A lone histidine, set in a strand beside an acidic helix, is the only ring-bearing side chain in the binding site examined here. The target is the chaperone NapD from Thalassotalea, possibly just one domain of it, and the binder is a nanobody. Every complex is a computer model, and every outcome is a prediction drawn from those models rather than a measurement.

Target sequence: MNNVEYHVASFVAHVMPEDIDELSELINLQQGGQVHAVSEDGKIVFTIEASSHKAVDHLIAPIQIHKKVMSLSPVYHQYLNEQQAS

Starting nanobody: QVQLVESGGGVVQPGRSLRLSCAASGSTSNIRIMGWYRQAPGKQRELVASIRISDGSTNYADSVKGRFTISRDNSKNTMYLQMNSLKPEDTAVYYCYAWVRDGIYGGFYPVTYYWGQGTQVTVSS

Predicted structure:
């Protein structure tokens, strides 16, 4: 019997300073995406919440390939697995 | 520190129009994006429209393109959503939101989302 999983993955995107608001909006539009902080030099700190690792990968793909995203670095990935409690 | 107050919701027949307003007050100089989400019963909240403050660029959900127009009056800190050719599928609670860059901590600006209380839009015969 497979568990229901809940994944939270954190990322930092690097964009040009003038593109921060545009790319932050793109990230916020992803299902489960949320921007938490930005820096003046173009770093955008955000999370993706999804039901699986594969779902996280699909949600970040449009950000990762975006022409204005110079780099995308994962910070960490956390999930909850209810099977481990029993 | 930002307060948002929506108005303009109501009950209308299909094909009619409504205009929603969202008045922002408080520390409004740091607002970067404003917009509207809606949520119908039993459905996930979805973006309807947004406007970027820096350059006026707009974004619309495909389901409302050509029918809805977002605009902003800087002198009154008020955002509007003109909703034309309304359909029963547009029935939802409409929420105004603002995306704000708050103070600076170690070279980063925390991002805060402010939400209005919502205004009901009902489109039915």

Numbering runs sequentially along each chain, not by an antibody scheme. Mutations are always in the binder, and each design is built on and compared with the baseline, the best design so far.

## Design 1: Phe108→Asn

Phe108, in CDR3, lies against the target's Ala37, Val38, Ser39, Lys43 and Val45. Is Phe108→Asn harmful or helpful?

Result: Harmful, according to the prediction. The complex cannot be modelled with confidence, so there are no new contacts to read. A small amide probably cannot cover this largely nonpolar patch as a ring does.

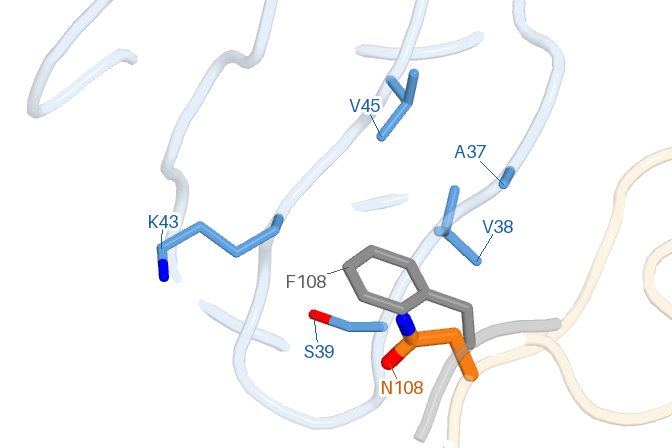
Phe108→Asn with target Ala37, Val38, Ser39, Lys43 and Val45; in the close-ups, old side chains are gray, new ones orange and target residues blue. Dashes in these pictures mark polar contacts in a single prediction; only those that persist from model to model count as bonds in the text.

## Design 2: Arg32→His

Arg32, in CDR1, rests on the target's Asp21 and forms a salt bridge with it. Should we worry that Arg32→His might wreck binding?

Result: No, it is predicted to enhance binding greatly, and this design becomes the baseline. His32 hydrogen-bonds to Asp21 and packs against it. The binder's Arg52 moves its salt bridge from target Glu25 to Asp21, while binder Ile33 and Tyr37 gain contact with target Asp21 and Leu29, respectively. The compact ring may let the whole face settle better against the helix.

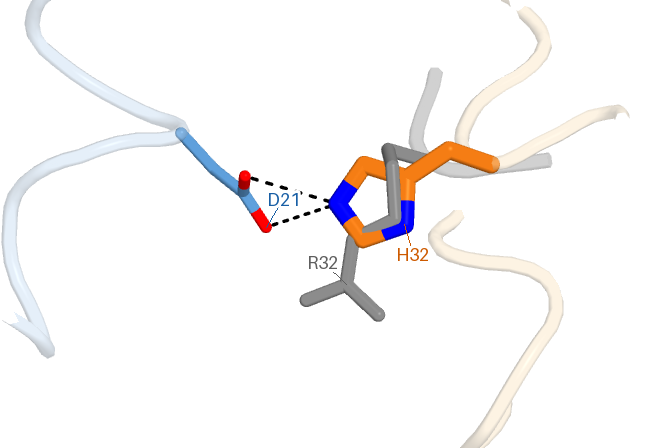
Arg32→His with target Asp21.

## Design 3: Trp99→Asn and Phe108→Trp

In CDR3, Trp99 lies along the target's helix at Asp21, Ser24 and Glu25, and Phe108 covers the strand patch from Ala37 to Val45. Do Trp99→Asn and Phe108→Trp leave affinity intact?

Result: Yes, predicted affinity is about the same, and the baseline stays. Asn99 only grazes Glu25, Trp108 keeps the phenylalanine's partners, and binder Gly107 gains a backbone hydrogen bond to target Glu40. A loss at one position could be offsetting a gain at the other.

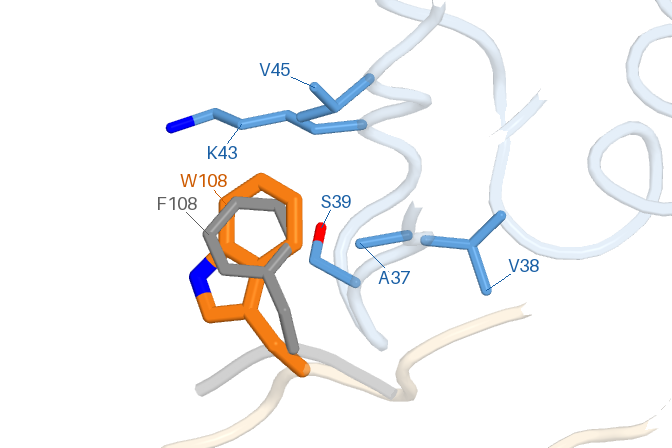
Phe108→Trp with target Ala37, Val38, Ser39, Lys43 and Val45.

## Design 4: Arg101→Trp

Arg101, in CDR3, leans on the target's Val38. Is Arg101→Trp worth making?

Result: Probably not; binding is predicted to fall. Trp101 keeps Val38 and also reaches target Ile20, so the contacts do not explain the loss. Giving up a positive charge near an acidic surface may be the cost.

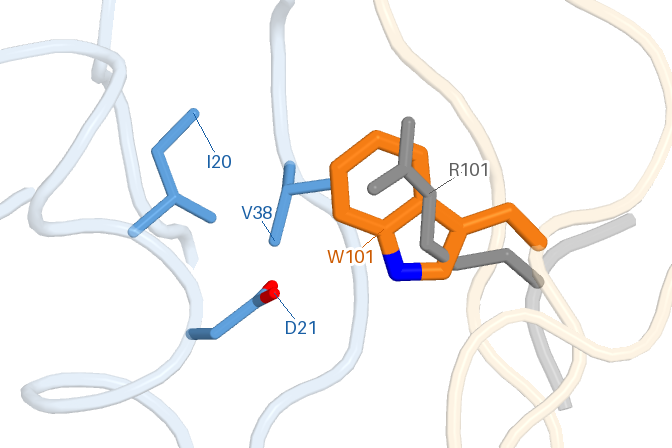
Arg101→Trp with target Ile20, Asp21 and Val38.

## Design 5: Trp99→His and Val111→Tyr

Trp99 covers the target's Asp21, Ser24 and Glu25. Val111, in CDR3, nestles against the target strand from Val35 to Val38 and forms a backbone hydrogen bond with His36. Do Trp99→His and Val111→Tyr make a weaker binder?

Result: Yes, a much weaker one in the model. His99 trades broad packing for a hydrogen bond to Glu25. Tyr111 keeps the backbone bond and reaches Ser24, but stops packing on His36 and Ala37. Either loss of fit could be responsible.

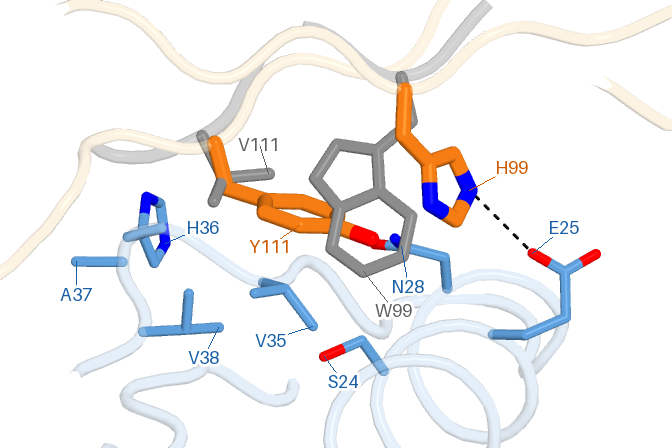
Trp99→His and Val111→Tyr with target Ser24, Glu25, Asn28 and Val35 to Val38.

## Design 6: Ser50→Leu

Ser50, in CDR2, makes only glancing contact with the target's Glu25. Is Ser50→Leu harmful or helpful?

Result: Very harmful, the prediction suggests. No reliable arrangement of the complex emerges. A bulky, greasy side chain may crowd the charged glutamate without offering it a polar partner.

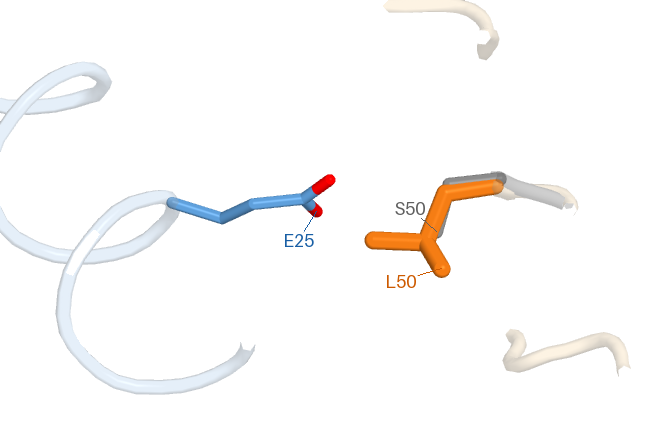
Ser50→Leu, laid onto the baseline's pose, with target Glu25.

## Design 7: Ile33→Val and Ser50→Asn

Ile33, in CDR1, sits against the target's Asp21 and Glu25, while Ser50 brushes Glu25. Is there reason to fear Ile33→Val with Ser50→Asn?

Result: No, the pair seems to leave predicted binding alone, and the baseline is kept. Val33 touches both acids only lightly, and Asn50 remains at the fringe of Glu25. Modest changes that preserve each side chain's character appear tolerable here.

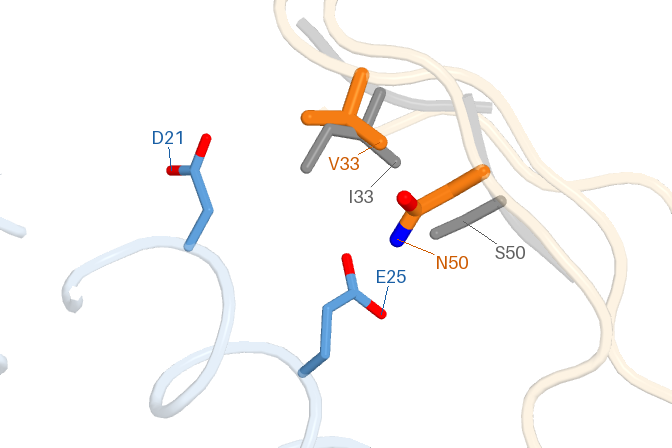
Ile33→Val and Ser50→Asn with target Asp21 and Glu25.

## Design 8: Pro110→Glu

Pro110, in CDR3, skims the target's His36 and Ala37. Does Pro110→Glu leave affinity intact?

Result: Yes, computed affinity is essentially unchanged, so the baseline stands. Glu110 just brushes His36. Binder Gly107 gains the backbone bond to target Glu40, but Phe108 loses its packing on target Ala37, Val38 and Lys43. These shifts may cancel.

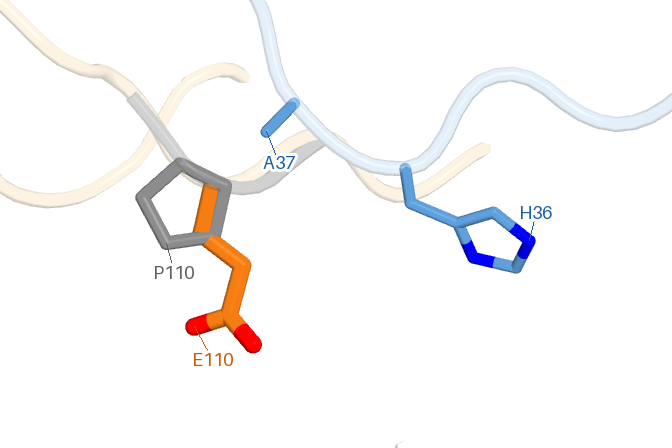
Pro110→Glu with target His36 and Ala37.

## Design 9: Phe108→Tyr and Pro110→Glu

Phe108 covers the target's strand patch, and Pro110 lies at the edge of target His36 and Ala37. Is Phe108→Tyr with Pro110→Glu worth making?

Result: Not for binding; no change is expected, and neither mutation is kept. Tyr108 meets the same residues as phenylalanine, and Glu110 stays peripheral. The added hydroxyl seems to find nothing useful to do.

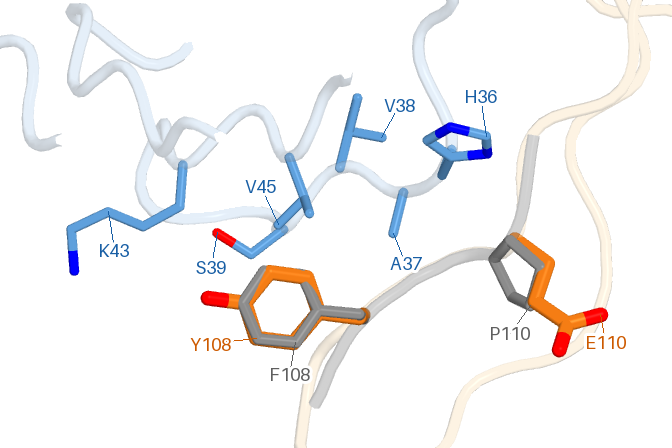
Phe108→Tyr and Pro110→Glu with target His36 to Ser39, Lys43 and Val45.

## Design 10: Phe108→Asn

In the His32 baseline, Phe108 still lies on the target's Ala37, Val38, Ser39, Lys43 and Val45. Does Phe108→Asn make this version a weaker binder?

Result: Yes, it is predicted to be far weaker. Asn108 barely reaches Val38 and Ser39 and leaves the rest uncovered. Better contacts on the helix apparently cannot replace a ring on the strands.

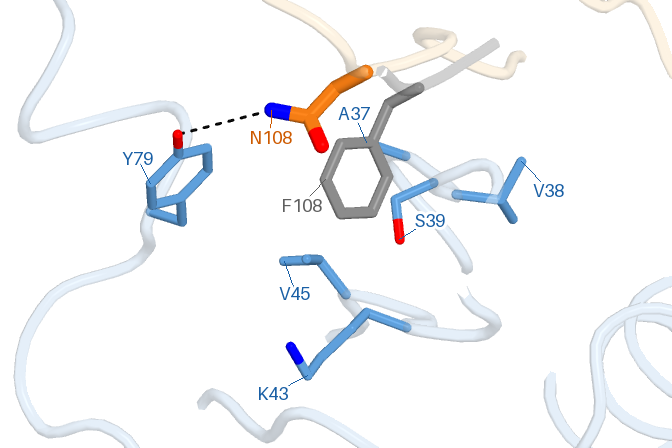
Phe108→Asn with target Ala37, Val38, Ser39, Lys43, Val45 and Tyr79.

## Design 11: Trp99→Gln and Arg101→Tyr

Trp99 rests on the target's Asp21, Ser24 and Glu25, and Arg101 on its Val38. Are Trp99→Gln and Arg101→Tyr harmful or helpful?

Result: Harmful together, by prediction. Gln99 retains only a faint contact with Ser24, while Tyr101 stays on Val38. Lost helix coverage, lost positive charge or both could account for the drop.

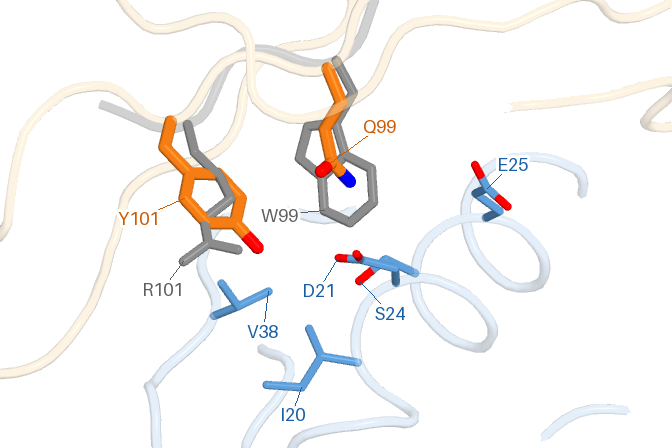
Trp99→Gln and Arg101→Tyr with target Ile20, Asp21, Ser24, Glu25 and Val38.

## Design 12: Gly107→Val and Tyr113→Leu

In CDR3, Gly107 lightly touches the target's Ser39, and Tyr113 packs against its Asn28. Should we worry about Gly107→Val with Tyr113→Leu?

Result: Yes, binding is predicted to worsen sharply. Val107 grazes target Val38, Ser39 and Glu40, and Leu113 still meets Asn28, so the contacts offer little explanation. The loop may need glycine's flexibility, or Asn28 may prefer a flat ring.

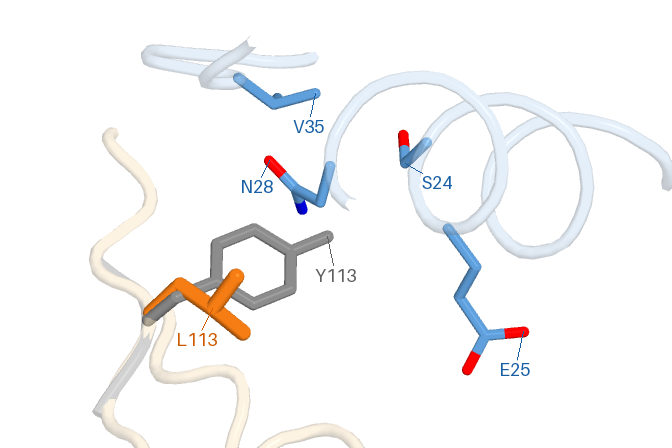
Tyr113→Leu with target Ser24, Glu25, Asn28 and Val35.

## Design 13: Val111→Phe

Val111 fits against the target's Val35 to Val38, with its backbone bonded to His36. Does Val111→Phe leave affinity intact?

Result: No, predicted affinity drops steeply, and the model finds no dependable pose. Valine favors strand geometry and takes little room, whereas a ring is probably too large where the two backbones meet.

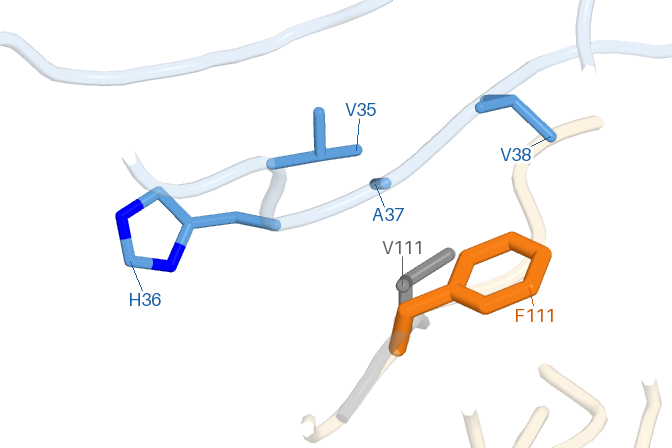
Val111→Phe with target Val35, His36, Ala37 and Val38.

## Design 14: Phe108→Trp and Tyr113→Arg

Phe108 occupies the target's strand patch, and Tyr113 leans on target Asn28. Is Phe108→Trp with Tyr113→Arg worth making?

Result: Probably not; a fall in binding is expected. Trp108 keeps the same partners, and Arg113 packs on Asn28 and adds a hydrogen bond to its backbone. The contacts show no obvious cost. Since Trp108 is tolerated in Design 3, losing the tyrosine is the likelier cause, though it is not tested alone.

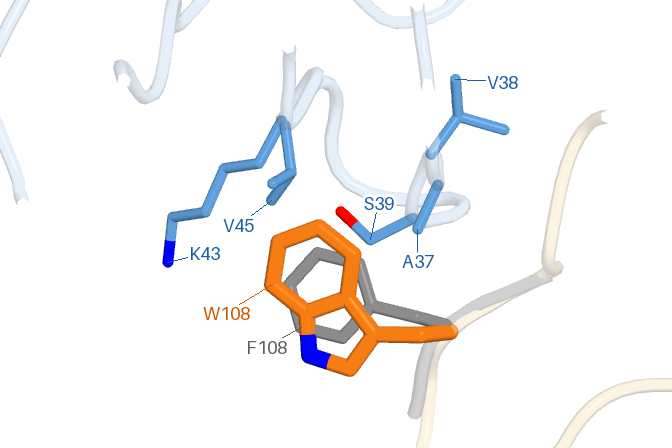
Phe108→Trp with target Ala37, Val38, Ser39, Lys43 and Val45.

## Design 15: Phe108→Trp and Pro110→Glu

Phe108 lies on the target's Ala37, Val38, Ser39, Lys43 and Val45, and Pro110 skims target His36 and Ala37. Do Phe108→Trp and Pro110→Glu make a weaker binder?

Result: Not weaker; it is predicted to be stronger, and it becomes the baseline. Trp108 covers the whole patch, Glu110 brushes His36, and binder Gly107 forms the backbone bond to target Glu40. Pro110→Glu alone yields that bond but loosens Phe108, so the larger ring may allow the loop to have both bond and packing. Trp108 is never tested alone, so the credit belongs to the pair.

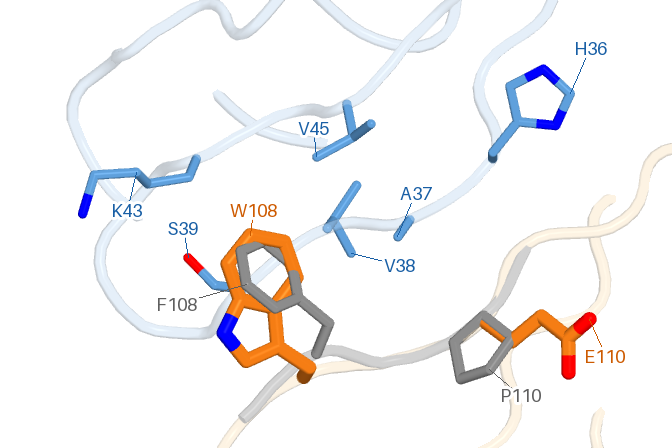
Phe108→Trp and Pro110→Glu with target His36 to Ser39, Lys43 and Val45.

## Design 16: Ile33→His and Tyr109→Arg

Ile33 touches the target's Asp21 and Glu25. Tyr109, in CDR3, packs on target Val38 and Glu40, hydrogen-bonds to Glu40 and pairs its backbone with Val38. Are Ile33→His and Tyr109→Arg harmful or helpful?

Result: Strongly harmful in the model. His33 keeps Asp21 but loses Glu25. Arg109 retains the backbone bond and forms a salt bridge with Glu40, but gives up the ring's packing. The charge pair seems unable to repay what the two positions lose.

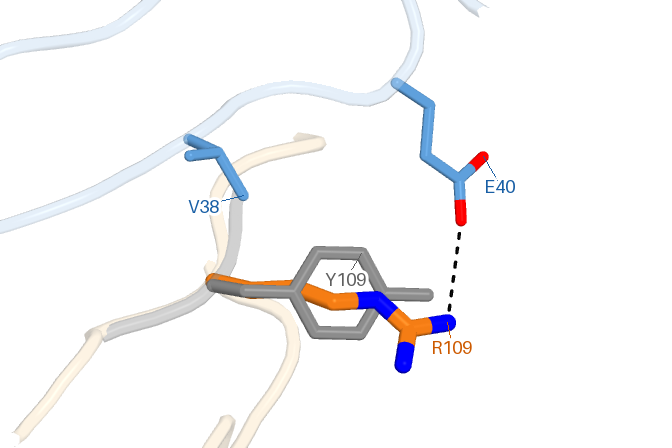
Tyr109→Arg with target Val38 and Glu40.

## Design 17: Ser50→Tyr and Val111→Tyr

Ser50 brushes the target's Glu25, and Val111 lines the target strand from Val35 to Val38. Might Ser50→Tyr with Val111→Tyr wreck binding?

Result: Yes, binding is predicted to suffer badly. Tyr50 packs on Glu25, while Tyr111 keeps its backbone bond to His36 but packs only on Val38. Binder Trp99 slides off target Asp21 and Glu25 toward Val35. Extra bulk at either position may disturb the fit.

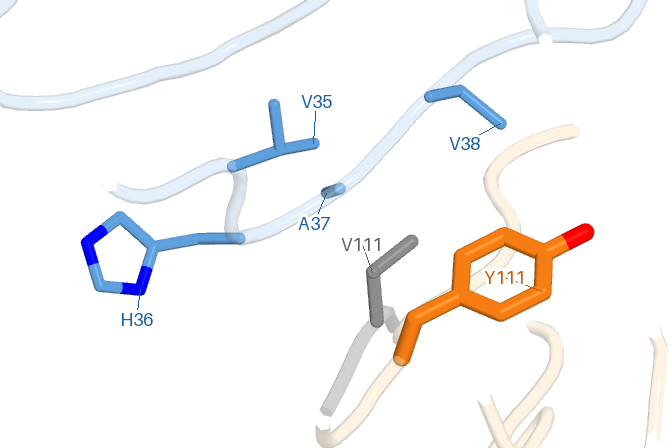
Val111→Tyr with target Val35, His36, Ala37 and Val38.

## What the target wants

Design 15 is the best overall, carrying Arg32→His, Phe108→Trp and Pro110→Glu. It is predicted to bind far better than the starting nanobody, although its interface is modelled with only moderate confidence.

Final nanobody: QVQLVESGGGVVQPGRSLRLSCAASGSTSNIHIMGWYRQAPGKQRELVASIRISDGSTNYADSVKGRFTISRDNSKNTMYLQMNSLKPEDTAVYYCYAWVRDGIYGGWYEVTYYWGQGTQVTVSS

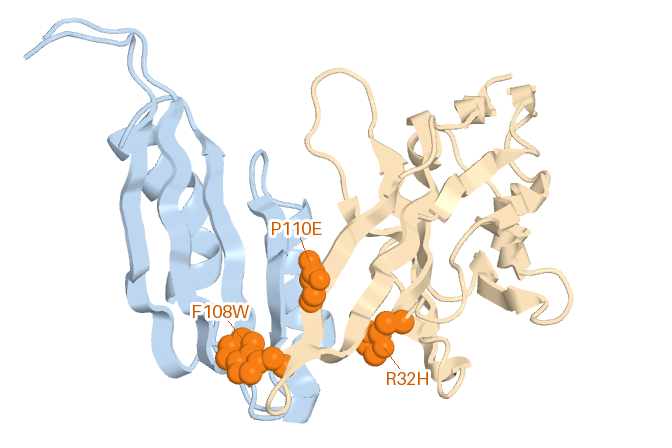
The final complex, with the target pale blue, the binder pale orange and the side chains that differ from the start as orange spheres.

Along the target's strand, the predictions favor a CDR3 that pairs backbone to backbone, joining binder Val111, Tyr109 and Gly107 to target His36, Val38 and Glu40, respectively. Binder position 108 needs an aromatic ring, and tryptophan alongside Glu110 does best. Position 111 suits a compact valine. Gly107, Tyr109 and Tyr113 are safest retained, though each is changed only alongside another mutation.

On the target's helix, the predictions favor binder His32 at Asp21, supported by Arg52, with a modest aliphatic residue at 33 and a small polar one at 50. Arginine fares better than a ring at 101. Trp99 covers the helix broadly, but its own contribution remains uncertain.

The models argue against asparagine at binder position 108, aromatic rings at 111 and bulky side chains at 50. They also caution against assuming that an added salt bridge or hydrogen bond will make up for a ring that already fits.